# Reshaping a minibinder for ribonuclease P protein component 4

An arginine reaches out from a helix of archaeal ribonuclease P protein component 4, offering a partner both a charged tip and a long stem to pack against. Leucines, tyrosines and more charged residues surround it on our target.

Target sequence: MVKVSIKTARQQTAKSRIKTLFEEAEKRQQYAKRYITLARKIAQKNNVRIPLELRRRFCKNCNAYLIPGKNCRIRTYKQKVIIRCLECHTIKRIPVKKR

The starting minibinder has 68 residues: MNKEIFSELLPYGLELVDKIGNGEITKEEAKEMIERYVRERAEGEEAEEMIDFFDEMIEIMAEDMSNQ

Binder helices 1 and 3 form the interface. Each design changes the working design, the best so far, and is compared with it. All structures and effects here come from computation, not from experiment.

## 1. Glu49Asp and Met57Asp

Glu49Asp with Met57Asp brings a large predicted loss. Binder Glu49 only grazes target Arg17, while Met57 rests on target Leu38. The variant has no reliable placement, plausibly because a charge suits that leucine poorly.

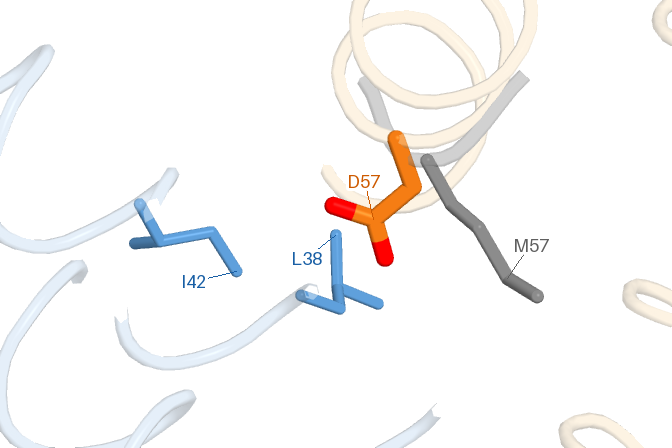
Met57Asp near target Leu38 and Ile42, with the old side chain gray, the new one orange and target residues blue. The close-ups each come from a single predicted structure, whose polar contacts are dashed; a bond that most other predictions lack is treated as absent in the text.

## 2. Val17Tyr and Glu56Asp

With Val17Tyr and Glu56Asp, predicted binding is weaker. Binder position 17 just brushes target Arg34 either way. The shorter acid at 56 trades its salt bridge to target Arg17 for one to Lys45, perhaps a poor exchange.

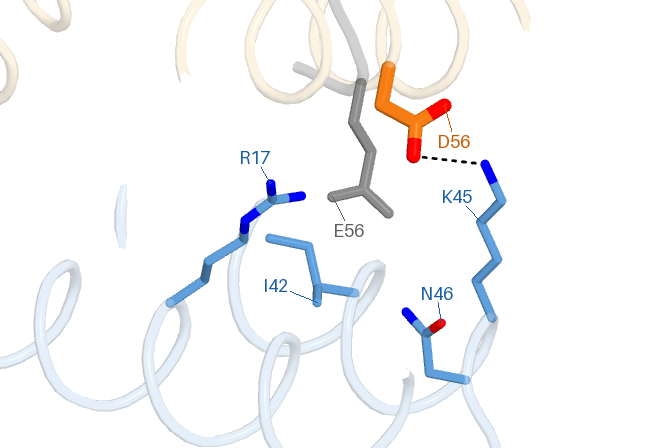
Glu56Asp with target Arg17 and Lys45.

## 3. Asp18Leu and Phe53Asp

The predicted effect of Asp18Leu and Phe53Asp is strongly negative. The binder gives up an acid paired with target Arg34 and a ring lying against target Arg17 and Leu21. Either loss could explain why no convincing complex emerges.

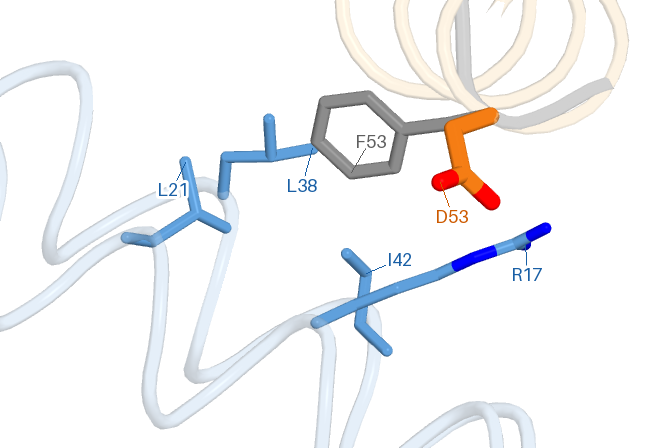
Phe53Asp, overlaid on the earlier pose, near target Arg17 and Leu21.

## 4. Asp52Glu and Asp64Tyr

Asp52Glu and Asp64Tyr leave predicted affinity about level, and neither is kept. Binder Glu52 preserves the salt bridge to target Arg17. Tyr64 loses the bridge to target Lys41 but packs against both it and Thr37, possibly an even trade.

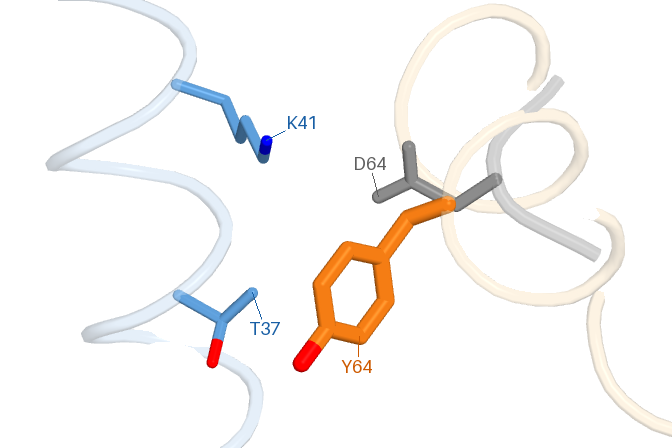
Asp64Tyr beside target Thr37 and Lys41.

## 5. Asp52Tyr and Glu56Ala

Combining Asp52Tyr and Glu56Ala lowers predicted affinity. Both original acids pair with target Arg17. Now the tyrosine leans on target Arg10 and the alanine makes no lasting contact, suggesting that the charge pairing is worth keeping.

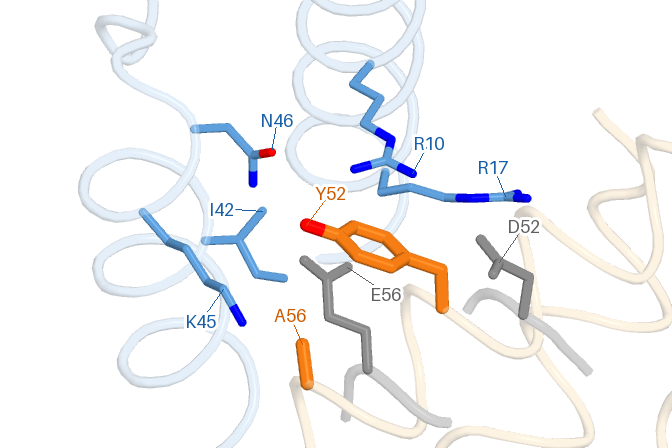
Glu56Ala and Asp52Tyr with target Arg10 and Arg17.

## 6. Asp52Glu and Phe53Tyr

The design with Asp52Glu and Phe53Tyr is inferior by the score. Binder Tyr53 stays against target Arg17 and hydrogen-bonds to its backbone but leaves Leu21, while binder Glu52 scarcely reaches the arginine. The added hydroxyl may unsettle this corner.

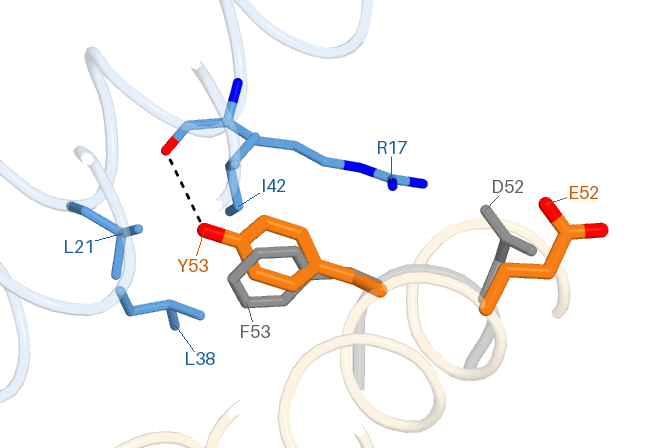
Phe53Tyr and Asp52Glu around target Arg17 and Leu21.

## 7. Asp52Tyr, Ile60Val and Met61Glu

Together, Asp52Tyr, Ile60Val and Met61Glu make predicted binding much weaker. Position 52 loses its bridge to target Arg17. Binder Ile60 spans target Leu38, Lys41, Ile42 and Lys45, whereas valine reaches only Lys41. Position 61 swaps packing on target Leu38 for a bridge to Lys41, apparently too little compensation.

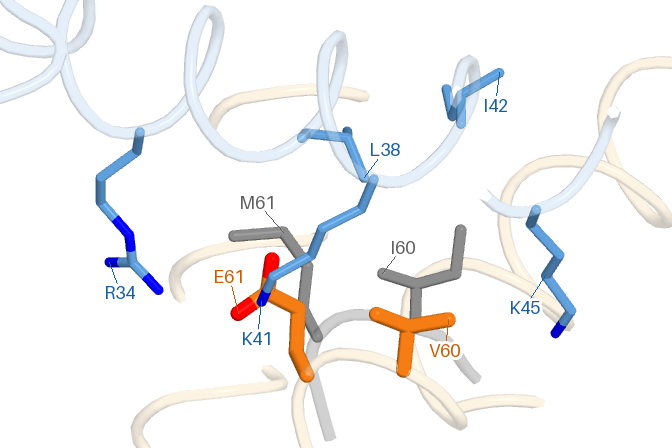
Ile60Val and Met61Glu near target Leu38 and Lys41.

## 8. Leu14Trp and Phe53Gln

Leu14Trp plus Phe53Gln produces a steep predicted loss, with no dependable binding geometry. Binder Leu14 nestles among target Tyr31, Arg34 and Tyr35, where tryptophan may be too bulky. Losing the ring at 53 could equally be responsible.

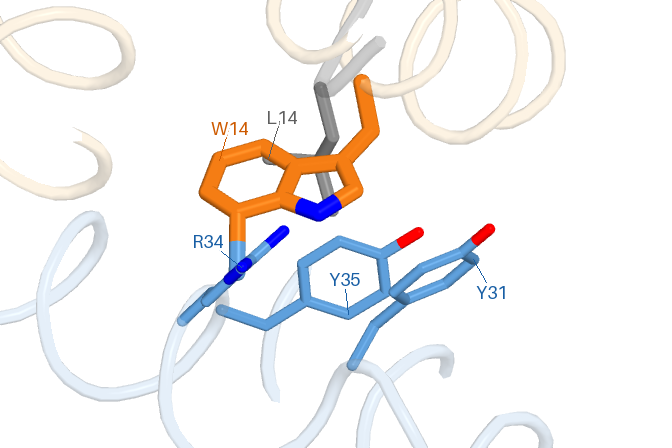
Leu14Trp among target Tyr31, Arg34 and Tyr35.

## 9. Ser7Asp and Ile60Val

After Ser7Asp and Ile60Val, predicted binding is essentially unchanged, and the working design stays. Binder Ser7 hydrogen-bonds to target Glu24; aspartate puts a like charge there but bridges to target Lys27. Val60 again touches only target Lys41, hinting that design 7 suffers mainly from its other changes.

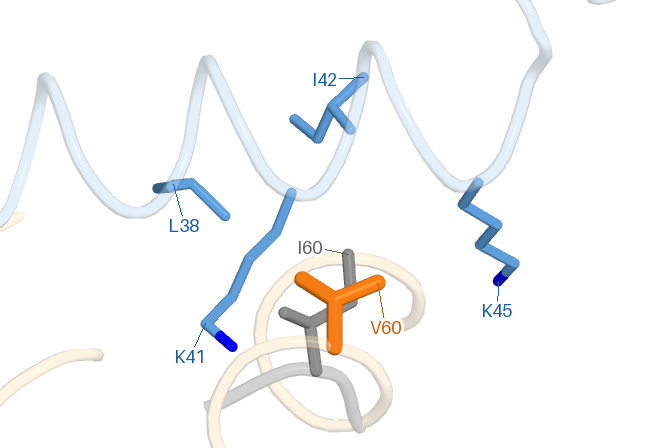
Ile60Val with target Leu38, Lys41, Ile42 and Lys45.

## 10. Leu10Lys, Phe53Lys and Ile60Gln

Leu10Lys, Phe53Lys and Ile60Gln have a sharply negative predicted effect. Three hydrophobic side chains turn polar, including binder Leu10, which sits against target Leu21, Glu24 and Tyr35. No credible pose remains, perhaps partly because the lysines face an already positive surface.

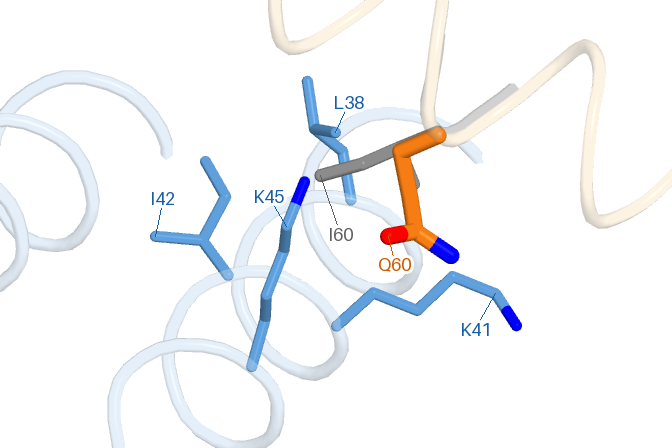
Ile60Gln, overlaid on the earlier pose, near target Leu38 and Lys41.

## 11. Val17Tyr and Phe53Glu

With Val17Tyr and Phe53Glu, predicted affinity is far lower and the binder's placement uncertain. Val17Tyr allows a pose in design 2, so suspicion falls on the acid replacing the ring beside target Arg17 and Leu21.

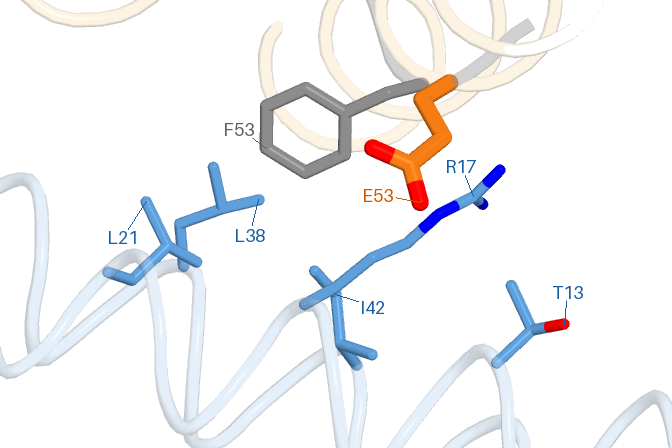
Phe53Glu, overlaid on the earlier pose, near target Arg17 and Leu21.

## 12. Ile60Thr and Met61Gln

Ile60Thr and Met61Gln give a predicted loss. Binder Gln61 still meets target Leu38. Thr60 touches target Lys41 and hydrogen-bonds to Lys45 but leaves Leu38 and Ile42. Valine sheds that packing too in design 9, so added polarity is the likelier cost.

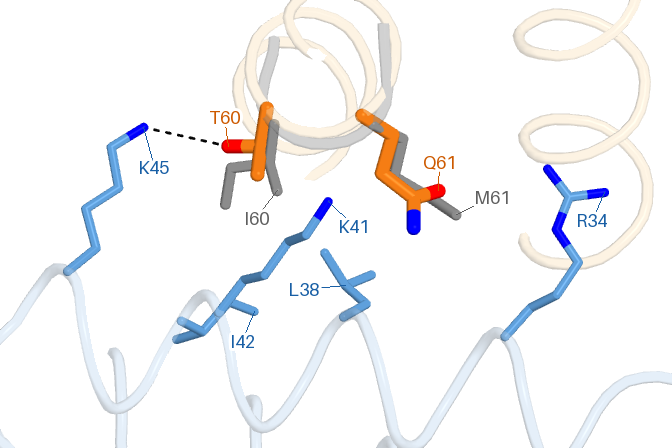
Ile60Thr and Met61Gln with target Leu38, Lys41 and Lys45.

## 13. Met50Leu and Asp64Tyr

Pairing Met50Leu with Asp64Tyr yields a predicted gain, and both enter the working design. Tyr64 again replaces a salt bridge with packing on target Thr37 and Lys41. Position 50 has no stable target contact before or after, so the contacts do not explain the difference from design 4.

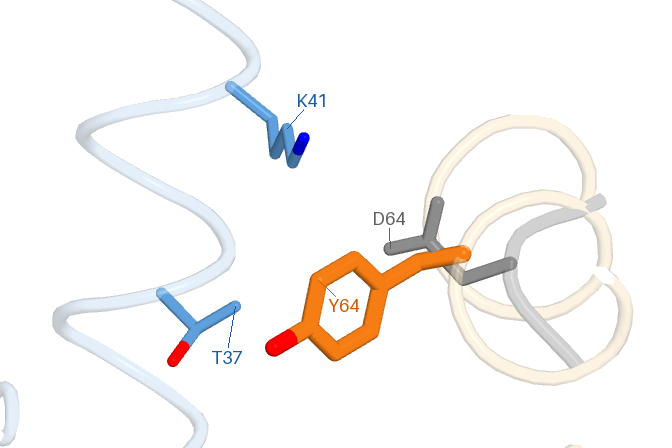
Asp64Tyr against target Thr37 and Lys41.

## 14. Glu32Arg, Ile34Met and Glu56Met

Glu32Arg, Ile34Met and Glu56Met weaken predicted binding. The first two lie on binder helix 2 and do not engage the target. Met56 packs against target Arg17 and Ile42 but cannot form the salt bridge, and binder Phe53 slips off target Leu21. Either loss may contribute.

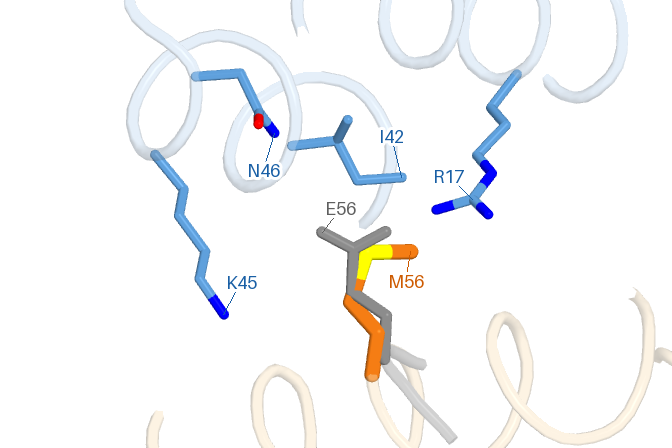
Glu56Met near target Arg17 and Ile42.

## 15. Ser7Arg, Leu14Asp and Phe53Asp

The combination of Ser7Arg, Leu14Asp and Phe53Asp is far inferior by the score. The binder shifts and forms new salt bridges: Arg7 to target Glu23 and Glu24, Asp14 to target Arg28 and Arg34, and Asp53 to target Arg17 and Lys45. Meanwhile, binder Lys3 loses target Glu23, and binder Pro11 loses target Tyr31. Charge pairs seem a poor substitute for the leucine and phenylalanine.

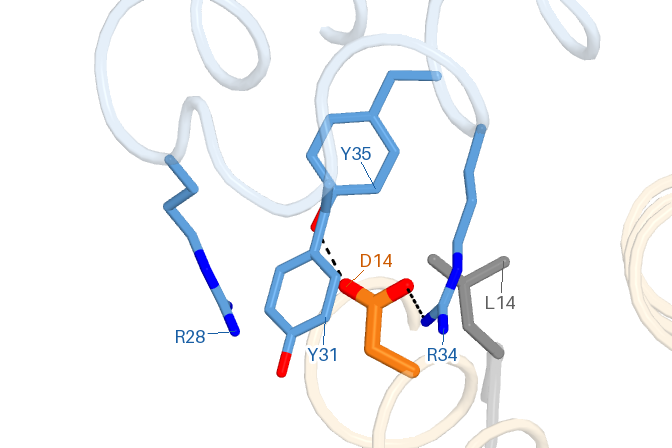
Leu14Asp among target Arg28, Tyr31, Arg34 and Tyr35.

## 16. Lys3Arg, Leu9Gly and Met65Ala

The predicted effect of Lys3Arg, Leu9Gly and Met65Ala is positive, and all three are carried forward. Binder Lys3 pairs only with target Glu23; arginine's broader tip also reaches Glu24, and it packs on Thr20, despite the target's positive Lys27 nearby.

Binder Gly9 and Ala65 make no persistent target contact, but Phe6 gains target Leu21 and Phe53 gains target Leu38. Arginine is a tempting explanation, though no design isolates it.

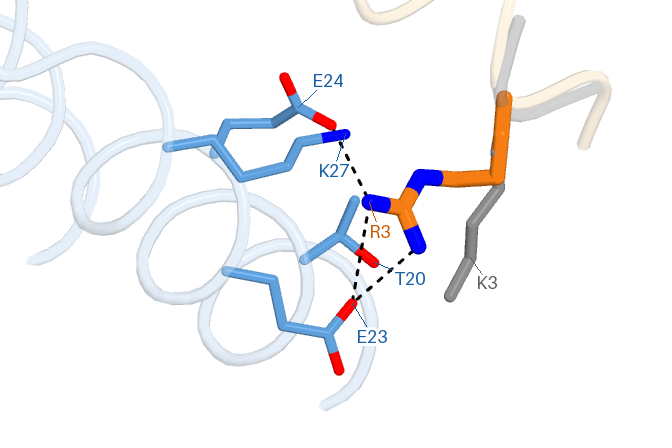
Lys3Arg with target Thr20, Glu23, Glu24 and Lys27.

## 17. Asp52Glu, Ile60Phe and Tyr64Arg

Asp52Glu, Ile60Phe and Tyr64Arg cause a large predicted loss. Position 52 lets go of target Arg17, and Phe60 adds target Thr37. Arg64 keeps target Thr37 but loses Lys41, possibly through repulsion. Distant binder Arg3 also loses target Thr20 and Glu24, suggesting a wider disturbance.

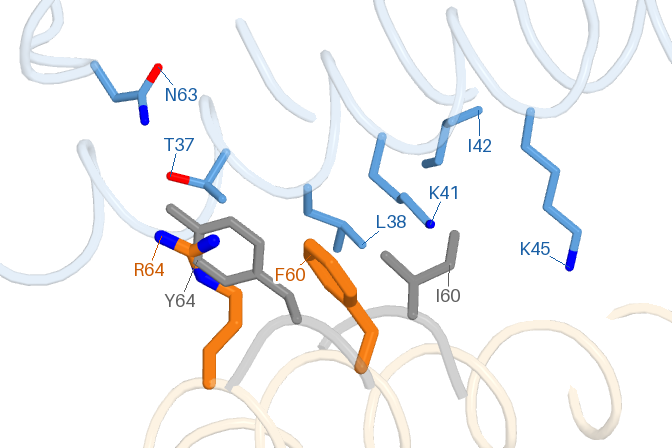
Ile60Phe and Tyr64Arg near target Thr37, Leu38 and Lys41.

## 18. Leu10Gln, Pro11Lys and Met61Leu

With Leu10Gln, Pro11Lys and Met61Leu, predicted binding is far weaker, and no trustworthy pose appears. Binder Leu10 and Pro11 cover target Leu21, Tyr35 and Tyr31, which polar replacements probably suit poorly. Replacing Met61, against target Arg34 and Leu38, may also matter.

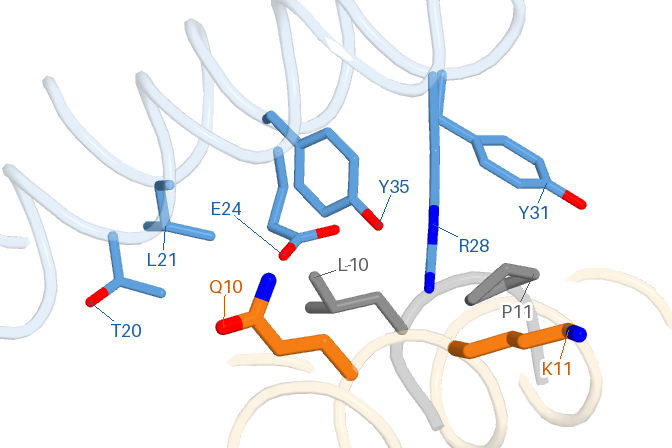
Leu10Gln and Pro11Lys near target Leu21, Tyr31 and Tyr35.

## 19. Arg3Glu, Leu14Phe and Glu49Ile

Arg3Glu, Leu14Phe and Glu49Ile leave predicted affinity much lower. Binder Glu3 disengages, plausibly repelled by target Glu23 and Glu24. Phe14 loses target Tyr31, and binder Phe53 loses target Leu21. Position 49 still only skims target Arg17.

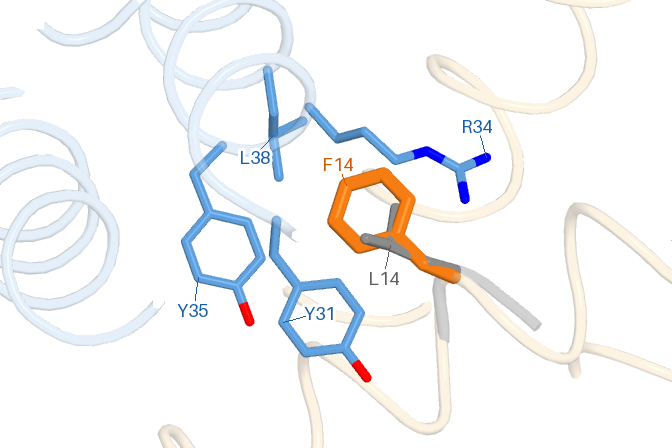
Leu14Phe among target Tyr31, Arg34 and Tyr35.

## What this target wants

Design 16 is the best overall, with stronger predicted binding than the start. It carries Lys3Arg, Leu9Gly, Met50Leu, Asp64Tyr and Met65Ala, and its interface is modelled with confidence.

Final sequence: MNREIFSEGLPYGLELVDKIGNGEITKEEAKEMIERYVRERAEGEEAEELIDFFDEMIEIMAEYASNQ

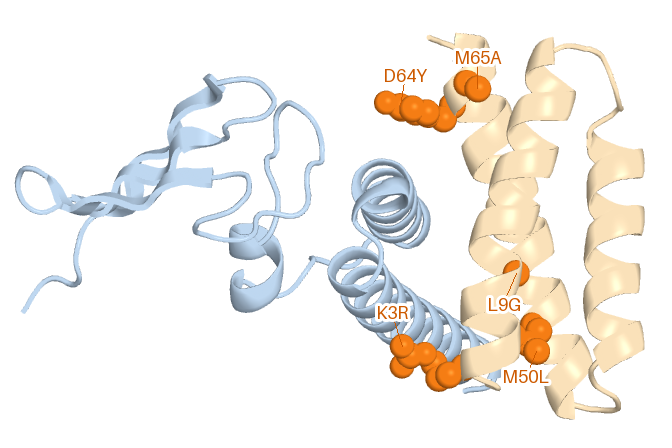
The final complex, with the target pale blue, the binder pale orange and side chains that differ from the start as orange spheres.

Because changes always come in groups, individual preferences are inferences. The predictions favor a hydrophobic center. On binder helix 1, Phe6, Leu10, Pro11 and Leu14 cover target Leu21, Tyr31 and Tyr35. On helix 3, Phe53 lies against target Arg17, Leu21 and Leu38, while binder Met57, Ile60 and Met61 gather around that last leucine. Valine appears tolerable at 60.

At the rim, they favor matching charges: binder Arg3 for target Glu23 and Glu24, Asp18 for target Arg34, and Asp52 and Glu56 for target Arg17. Tyrosine at 64 fits against target Thr37 and Lys41.

They argue against an acid at binder position 3, larger rings at 14 or 60, and polar side chains in the center, even ones that form salt bridges. Above all, they favor keeping Phe53: every design that replaces it has weaker predicted binding.